A cysteine in a surface loop is the most distinctive residue of this site on orotidine 5'-phosphate decarboxylase, sitting among charged and polar neighbours. Facing it is a helical minibinder of 65 residues.

Target sequence: MFIDRLIESIQEKNNPTVVGLDPKIEYVPAFIKDKAFKEYGKNLKGASEAILSFNKMIIDSIYDEVPAVKPQLAYYEMYGIDGLIAFEETCKYAKGKGLIVIADGKRNDIGTTAEAYSKSFLGETEIDDGVKQKVFDVDALTVSPYLGIDGIKPFIQDCINFDKGIFVLVKTSNKSSGQLQDLVTEQCKSIYEVMAGYVHEWGKPLMGKYGYSSVGAVVGATYPNQAKLLRSIMKNAYILVPGYGAQGGTARDCANSFNRDGLGAIVNASRSVICAYKSETWKNEYTEEKFAEAARAEVLRMKEDLNAALGR

Starting binder: GREEERRRLQAQLAVAQTEGYGLADEVHQKMRRGDPDAEVDAVAARLEVVRRIVASLFAQIKRLD

Structure prediction before any mutation:
């Protein structure tokens, strides 16, 4: 099952992290941009090729230390067709290096429309006469639950059929998350608590051999007490934790999303890793040309920080 | 009769819900402020008791339908 592959990779690498491939063009070193613009022009294709080269060099530097990468669709879609080609090539390259790929698409629909989104990322698309092809074929997808089980069930079906996973948005880390997620129902439960209960139930058909489901959740580290509560409600969900480092989320804050077995969460870092060469921590040790080495150094620092907070 | 029992249960539900909304808001504010775990847990425990009462009252009212 997907969740077993994820856990085995986490254990093999002793690292419960995911690297977010959320590139902004200003993160990309000048020598990469200059080469891409010279070959393809200063346009959408040149920018997309620069991003692809950047991503490949990051992946080359980190693949042996992390279990997963998480490319965020928005940073590719903003370049149109050329950006989507870069997204597809990034996913293929990461898979070829043995990485688990989590597409951060936050897809949200119902019925046959949700089925179409699921075929694009997780399943396969029928062409004609029984001919079927995979499209992006990632390992997991982030999804929004706003439309209820009608919007989740098609993704769950492909998770069953194609050995995939989903991460359902339960409590996000942004400042305005409380406008909807913190509203209290007539049962005196917050919406995020109700949603956690649904994720727990929805995950039961996809239980793996380590006691975790391929139906996971997104839970921010911003409010440690919320993380503890949601961990207790979703005993078997793997939790994707945004907010390490950049938003003031400490390793100790992130530790609240783990179970006592040392499993149950993967911690995401994006800018702090892929732009590490510009950070106060690494800018004086790594030149722009060594940006990928800086990313590796930050991955190793993060691995040590998280493992220390987990008592290992 | 049945109509009198429904009114009695609905009155009890309204009282419990009012307390629950207050406790839920208090837990929310404490979590956002980062108050000590023991203080958050104390209010959350009171809230859980109220939630069980609310759930029971909803179930009792539903059985009268």
């Amino acid at each position: 099952m997907f969740i077993d592959r994820l856990i085995e990779s986490i254990q093999e690498k002793n690292n419960p992290t995911v690297v977010g491939l959320d590139p902004k063009i200003e993160y990309v070193p000048a020598f990469i941009k200059d080469k891409a613009f010279k070959e393809y022009g200063k346009n959408l294709k040149g920018a997309s090729e620069a991003i692809l080269s950047f991503n490949k060099m990051i992946i080359d530097s980190i693949y042996d230390e992390v279990p997963a990468v998480k490319p965020q669709l928005a940073y590719y879609e903003m370049y149109g067709i050329d950006g989507l080609i870069a997204f597809e090539e990034t996913c293929k390259y990461a898979k070829g290096k043995g990485l688990i790929v989590i597409a951060d698409g936050k897809r949200n629909d119902i019925g046959t429309t949700a089925e179409a989104y699921s075929k694009s990322f997780l399943g396969e698309t029928e062409i004609d006469d029984g001919v079927k092809q995979k499209v992006f074929d990632v390992d997991a997808l982030t999804v929004s639950p706003y439309l209820g089980i009608d919007g989740i069930k098609p993704f769950i079906q492909d998770c069953i059929n194609f050995d995939k996973g989903i991460f359902v948005l339960v409590k996000t880390s942004n400042k305005s998350s409380g406008q909807l997620q913190d509203l209290v129902t007539e049962q005196c439960k917050s919406i995020y608590e109700v949603m956690a209960g649904y994720v727990h139930e929805w995950g039961k058909p996809l239980m793996g051999k380590y006691g975790y489901s391929s139906v996971g959740a997104v839970v921010g580290a911003t409010y440690p007490n919320q993380a503890k509560l949601l961990r207790s409600i979703m005993k078997n969900a793997y939790i994707l934790v945004p907010g390490y480092g950049a938003q003031g989320g400490t390793a100790r804050d992130c530790a609240n999303s783990f179970n006592r077995d040392g499993l149950g969460a993967i911690v995401n870092a994006s800018r702090s890793v892929i732009c590490a060469y510009k950070s106060e921590t690494w800018k004086n040790e790594y030149t722009e040309e060594k940006f990928a080495e800086a990313a590796r150094a930050e991955v190793l620092r993060m691995k040590e920080d998280l493992n220390a907070a987990l008592g290992r | 009769g049945r109509e009198e029992e429904r009114r009695r249960l609905q009155a009890q539900l309204a009282v419990a819900q009012t307390e629950g909304y207050g406790l839920a808001d208090e837990v929310h504010q404490k979590m956002r402020r980062g108050d000590p775990d023991a203080e958050v847990d104390a209010v959350a425990a009171r809230l859980e008791v109220v939630r069980r009462i609310v759930a029971s009252l909803f179930a009792q009212i539903k059985r009268l339908d």

All structures and outcomes here are computed rather than measured, with each change judged from a model of the complex.

The cysteine is the target's Cys188, in a loop that includes Val184 through Ser190. The binder's first helix lies across this loop and reaches the target's Asp182, Tyr223, Asn225 and Gln226. Its second helix meets the same loop, along with the target's Glu193, Asn225 and Lys228. Every change is made to the running best, initially the starting binder.

The first design makes Leu47Ala and Phe58Gln in the second helix, and predicted affinity falls sharply. Leu47 only grazes the target's Cys188, while Phe58 rests against its Glu186 and Gln187. The variant cannot be placed reliably on the target. Both changes remove hydrophobic bulk, and either could be responsible.

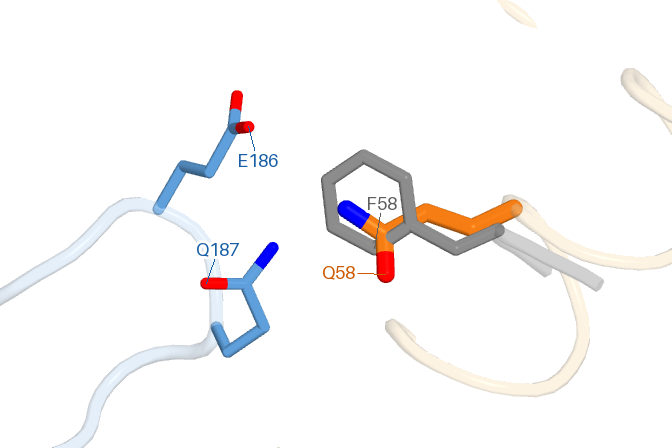
Phe58Gln beside the target's Glu186 and Gln187, with the old side chain gray, the new one orange and target residues blue. Here and below, any dashes link polar atoms that lie close in one sampled model; the text counts only contacts that most of the models share.

Gly20Ala with Asp37Ser computes as strongly negative for binding, leaving no dependable model of the complex. Gly20, in the first helix, sits just within reach of the target's Cys188, where a methyl group might crowd. Asp37, in the second, forms a salt bridge with the target's Lys228 that neutral serine cannot make.

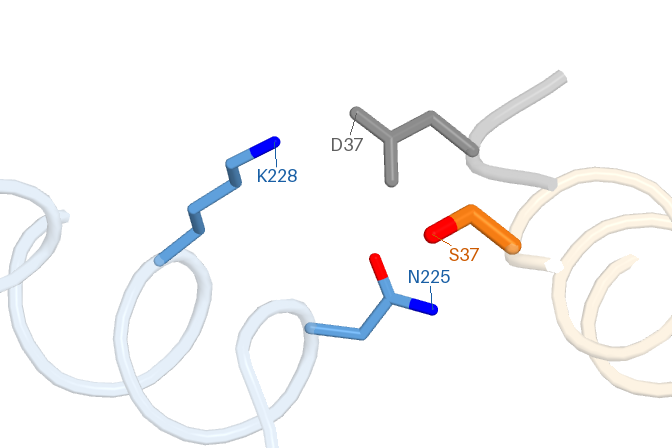
Asp37Ser near the target's Asn225 and Lys228.

With Tyr21Arg and His28Arg, both in the first helix, the modelled grip neither tightens nor loosens. The tyrosine ring lies against the target's Val184 and Cys188, which Arg21 merely brushes, while Arg28 leans on the target's Asp182 as histidine does. The contacts do not explain why losing the ring costs nothing overall. Neither change is kept.

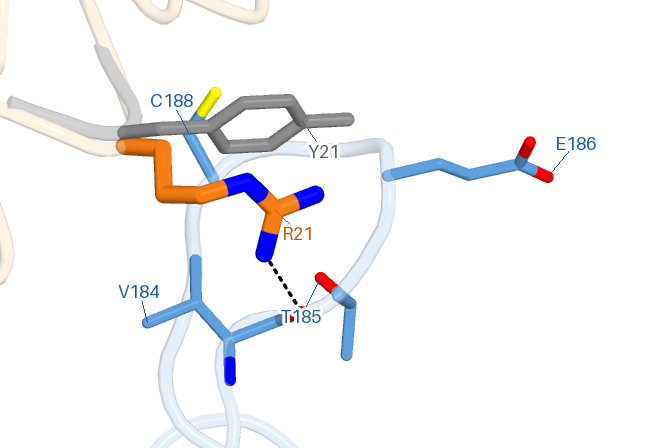
Tyr21Arg along the target's Val184, Thr185, Glu186 and Cys188.

His28Gln alone raises predicted affinity. Glutamine keeps the contact with the target's Asp182 and adds a hydrogen bond to its backbone, probably because the flexible amide reaches where the histidine ring does not. This design becomes the running best.

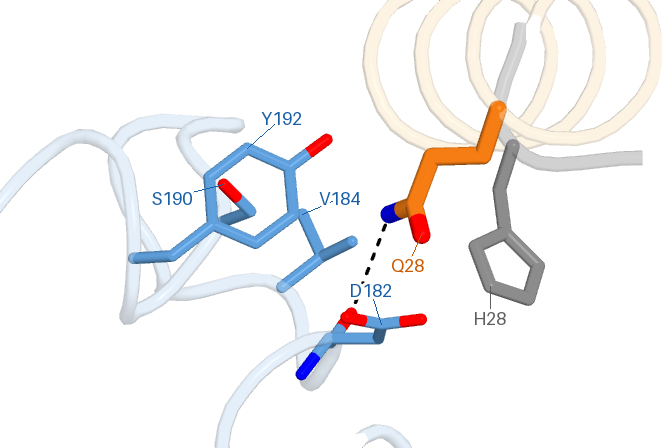
His28Gln among the target's Asp182, Val184, Ser190 and Tyr192.

Arg32Lys with Arg51Glu comes out heavily negative for computed binding, and the binder's placement becomes uncertain. In the running best, Arg32 on the first helix forms a salt bridge with the target's Asp182 and lies against Tyr223. Arg51, on the second, hydrogen-bonds to the backbone of the target's Cys188, runs along Cys188 and Lys189, and pairs with Glu193. Lysine preserves a positive charge, whereas glutamate would put acid beside acid, making Arg51Glu the likelier culprit.

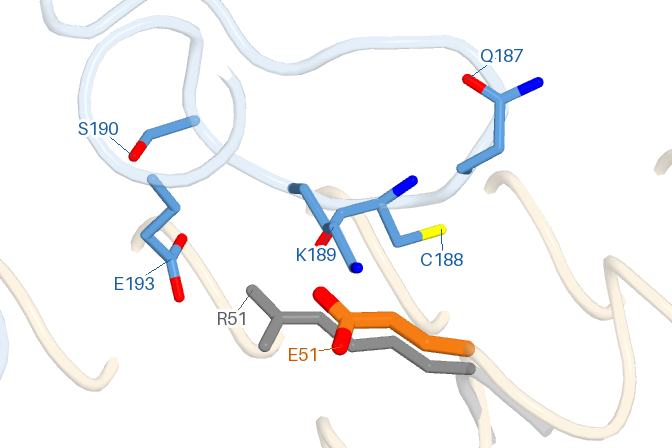
Arg51Glu, laid onto the earlier design's pose, near the target's Cys188, Lys189 and Glu193.

Asp35Gly and Arg51Ala together loosen the predicted grip. Position 35, in the loop between the binder's helices, skims the target's Asn225 with either residue. Ala51 gives up arginine's hydrogen bond and salt bridge, keeping only faint contact with the target's Gln187 and Lys189. That loss is the more visible explanation, though the changes are not separated.

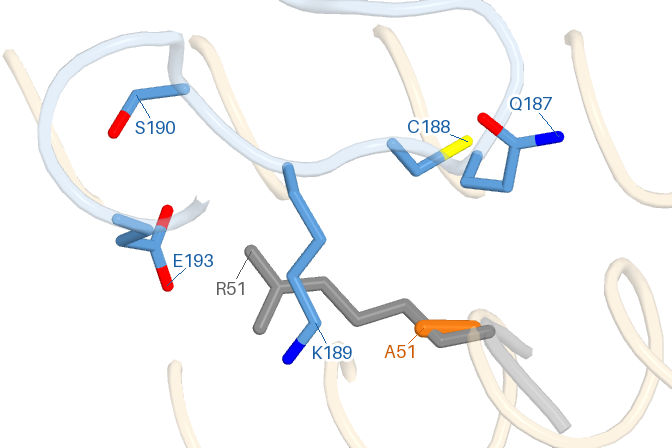
Arg51Ala facing the target's Gln187 through Ser190 and Glu193.

Arg32Leu lowers predicted affinity. Leucine still rests on the target's Tyr223 but has no charge to offer Asp182. Covering the aromatic ring is apparently only part of this position's job.

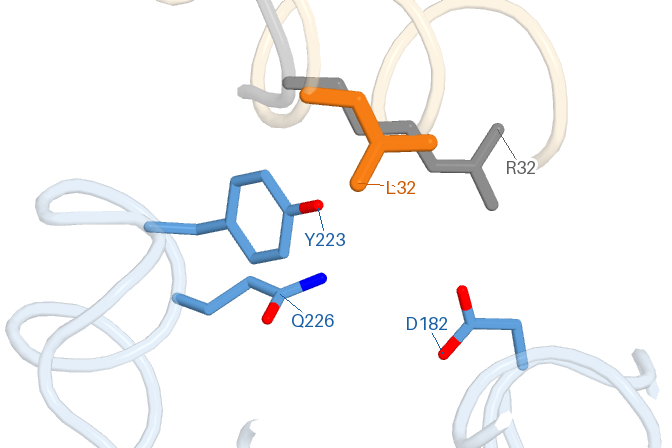
Arg32Leu near the target's Asp182, Tyr223 and Gln226.

Gly20Arg with Phe58Tyr is deeply negative for computed binding, and no trustworthy arrangement emerges. Tyrosine adds only a hydroxyl to the ring that lies on the target's Glu186, while arginine puts a long side chain where glycine just reaches Cys188. Crowding at position 20 is plausible but unproven.

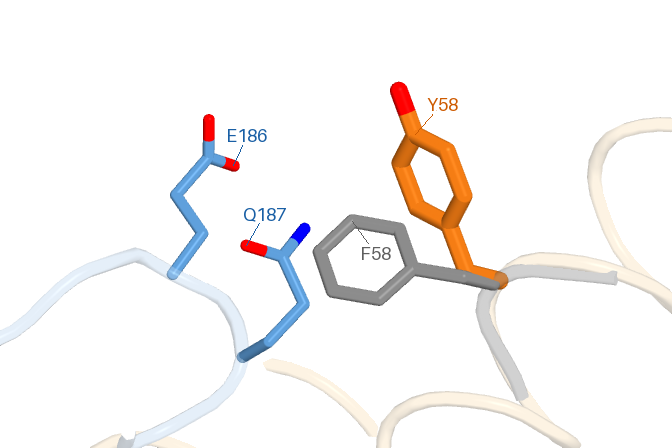
Phe58Tyr, laid onto the earlier design's pose, beside the target's Glu186 and Gln187.

Arg32Lys with Asp37Glu tightens the modelled grip, and both changes carry forward into a new running best. Lys32 keeps the salt bridge to the target's Asp182 and the contact with Tyr223, and Glu37 keeps the bridge to Lys228. Since the partners are unchanged, the contacts do not explain the gain, although the altered side-chain lengths may suit the spacing. Lysine's acceptance here also strengthens the earlier suspicion of Arg51Glu.

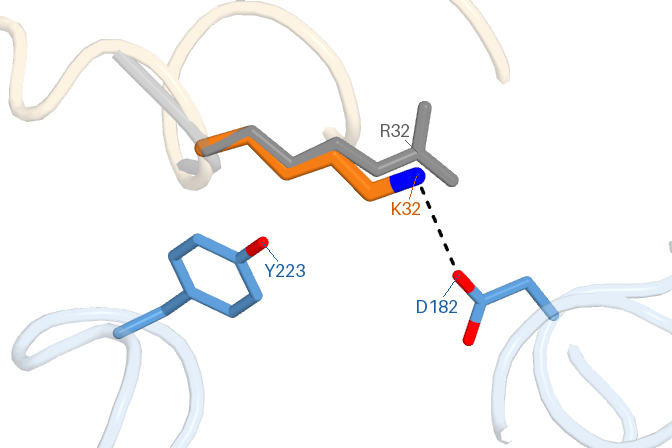
Arg32Lys beside the target's Asp182 and Tyr223.

Lys32Gln reduces predicted affinity. Glutamine stays against the target's Tyr223, but its link to Asp182 is a hydrogen bond instead of a salt bridge. Taken with the leucine result, this suggests that the positive charge itself matters.

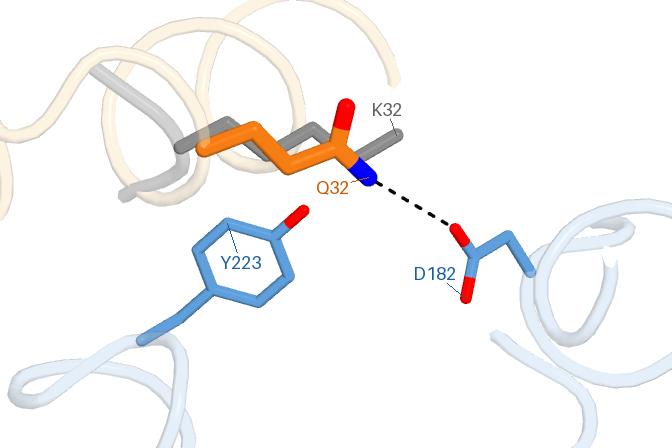
Lys32Gln beside the target's Asp182 and Tyr223.

Arg51Ser is strongly negative for computed binding. Serine only brushes the target's Gln187 and Lys189, and the bonds to the Cys188 backbone and Glu193 disappear. This single change isolates arginine's importance, which probably comes from combining reach, charge and hydrogen bonding. The contacts do not show why it fares worse than the design containing Ala51.

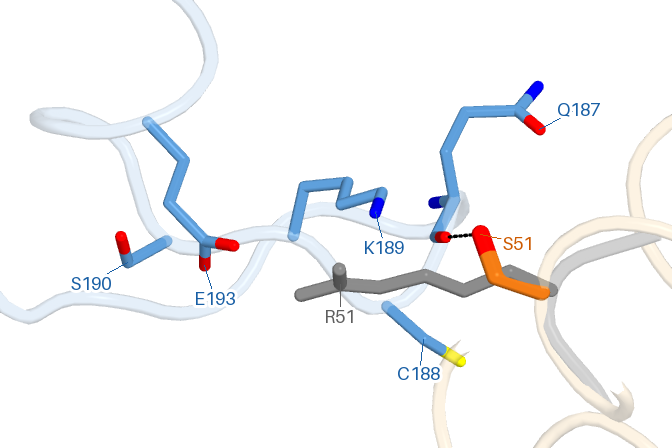
Arg51Ser facing the target's Gln187 through Ser190 and Glu193.

With Met31His and Leu47Val, the predicted grip loosens drastically and the complex cannot be modelled with confidence. Met31, in the first helix, fits against the target's Asn225 and Gln226, where a rigid, polar ring may sit poorly. Leu47 has little contact with the target's Cys188, but shortening it could disturb the binder's own packing.

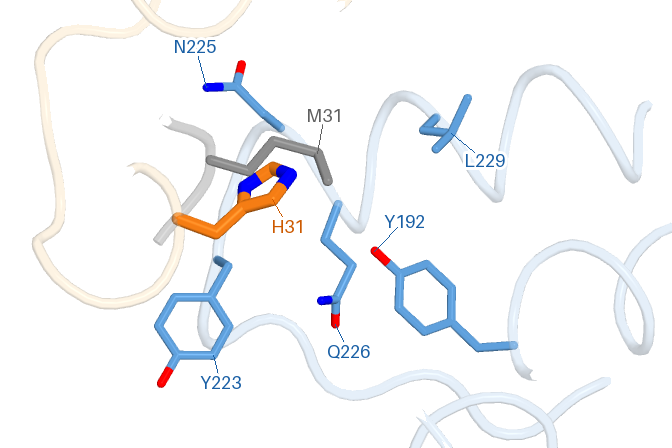
Met31His near the target's Tyr223, Asn225 and Gln226.

Gln28Met with Lys32Thr decreases predicted affinity. Met28 still touches the target's Asp182 and Thr32 still touches Tyr223, but the backbone hydrogen bond and the salt bridge to Asp182 are both gone. Simple contact seems a poor substitute for polar pairing here.

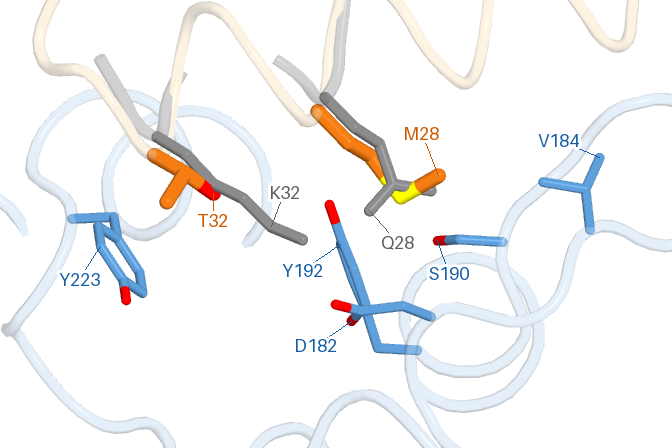
Gln28Met and Lys32Thr near the target's Asp182, Val184 and Tyr223.

Val54Ile, in the second helix, is essentially flat for computed binding. In the running best, valine lightly touches the target's Glu186, Gln187 and Cys188, whereas isoleucine settles against Cys188. The closer contact brings no clear benefit, and valine stays.

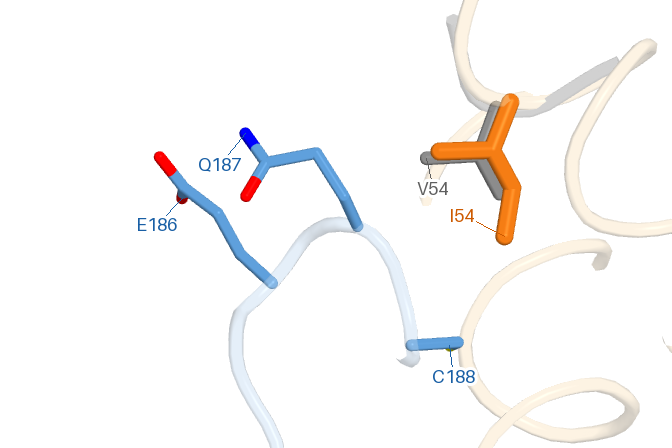
Val54Ile beside the target's Glu186, Gln187 and Cys188.

Gly20Gln with Met31Phe greatly loosens the modelled grip, leaving the binding arrangement unresolved. Glutamine adds bulk near the target's Cys188, and phenylalanine replaces the flexible chain against Asn225 and Gln226 with a stiff ring. Either could clash, and the pairing hides which matters more.

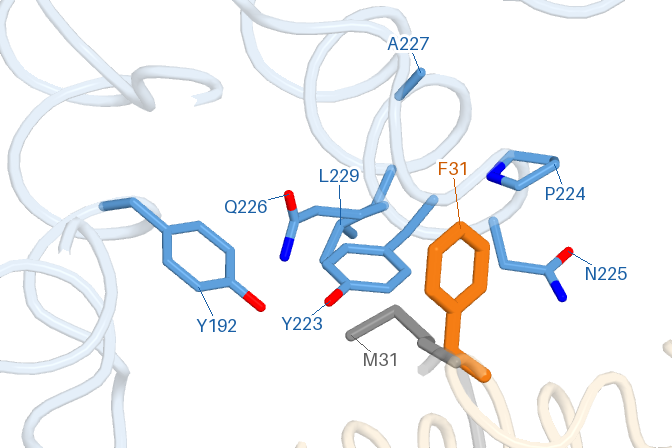
Met31Phe, laid onto the earlier design's pose, near the target's Tyr223, Asn225 and Gln226.

Ala24Ile with Val40Leu increases predicted affinity, and both changes are kept. In the first helix, Ala24 contacts only the target's Val184, while isoleucine also reaches Lys189 and Ser190. In the second, Leu40 rests against the target's Asn225, which valine only grazes. A backbone hydrogen bond between the binder's Asp35 and Asn225 is lost, but the fuller packing presumably outweighs it. Neither change can be credited alone.

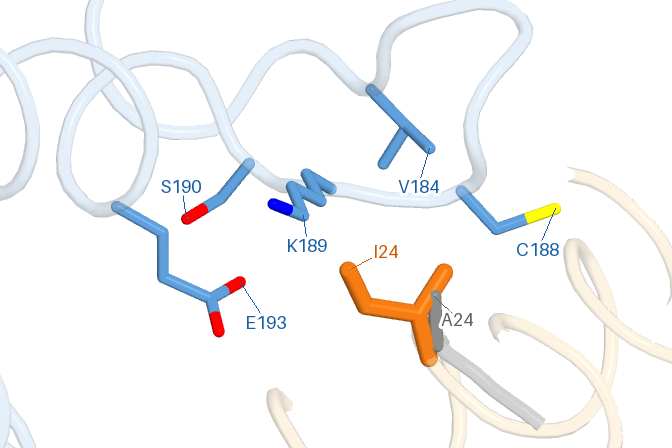
Ala24Ile among the target's Val184, Cys188, Lys189 and Ser190.

That design is the best overall. It carries Ala24Ile, His28Gln, Arg32Lys, Asp37Glu and Val40Leu, has a confidently modelled interface, and is predicted to bind far better than the starting binder.

Final binder: GREEERRRLQAQLAVAQTEGYGLIDEVQQKMKRGDPEAELDAVAARLEVVRRIVASLFAQIKRLD

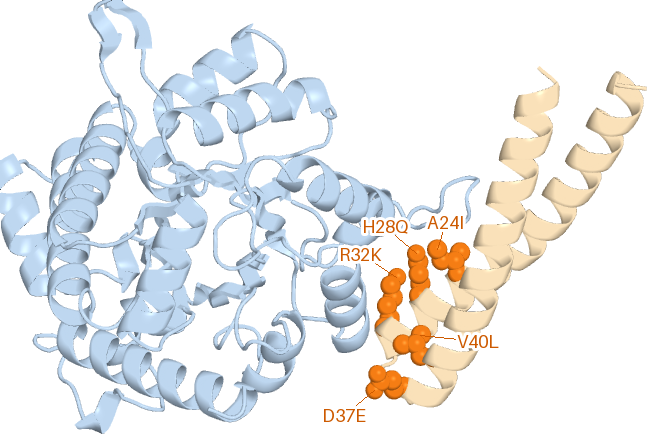
The whole final complex, with the target pale blue, the binder pale orange and side chains that differ from the start as orange spheres.

Against this target, the predictions favor well-matched polar side chains with close packing between them. The clearest preferences in the binder are arginine at 51 for the target's Cys188 backbone and Glu193, a positive charge at 32 for Asp182 and Tyr223, and glutamine at 28 for the Asp182 backbone. An acid at 37 pairs with the target's Lys228, and the larger aliphatic residues Ile24 and Leu40 together improve the modelled fit. The binder's Gln17, never varied, hydrogen-bonds to the target's Glu186 backbone, while positions 21 and 54 appear to allow some latitude.

The predictions argue against short or acidic residues at 51 and neutral ones at 32. They also favor leaving the binder's Gly20, Met31, Leu47 and Phe58 alone. Every design that enlarges the glycine, puts a ring at 31, shortens the leucine or alters the phenylalanine loses its reliable placement, though each of those changes is tested only alongside another.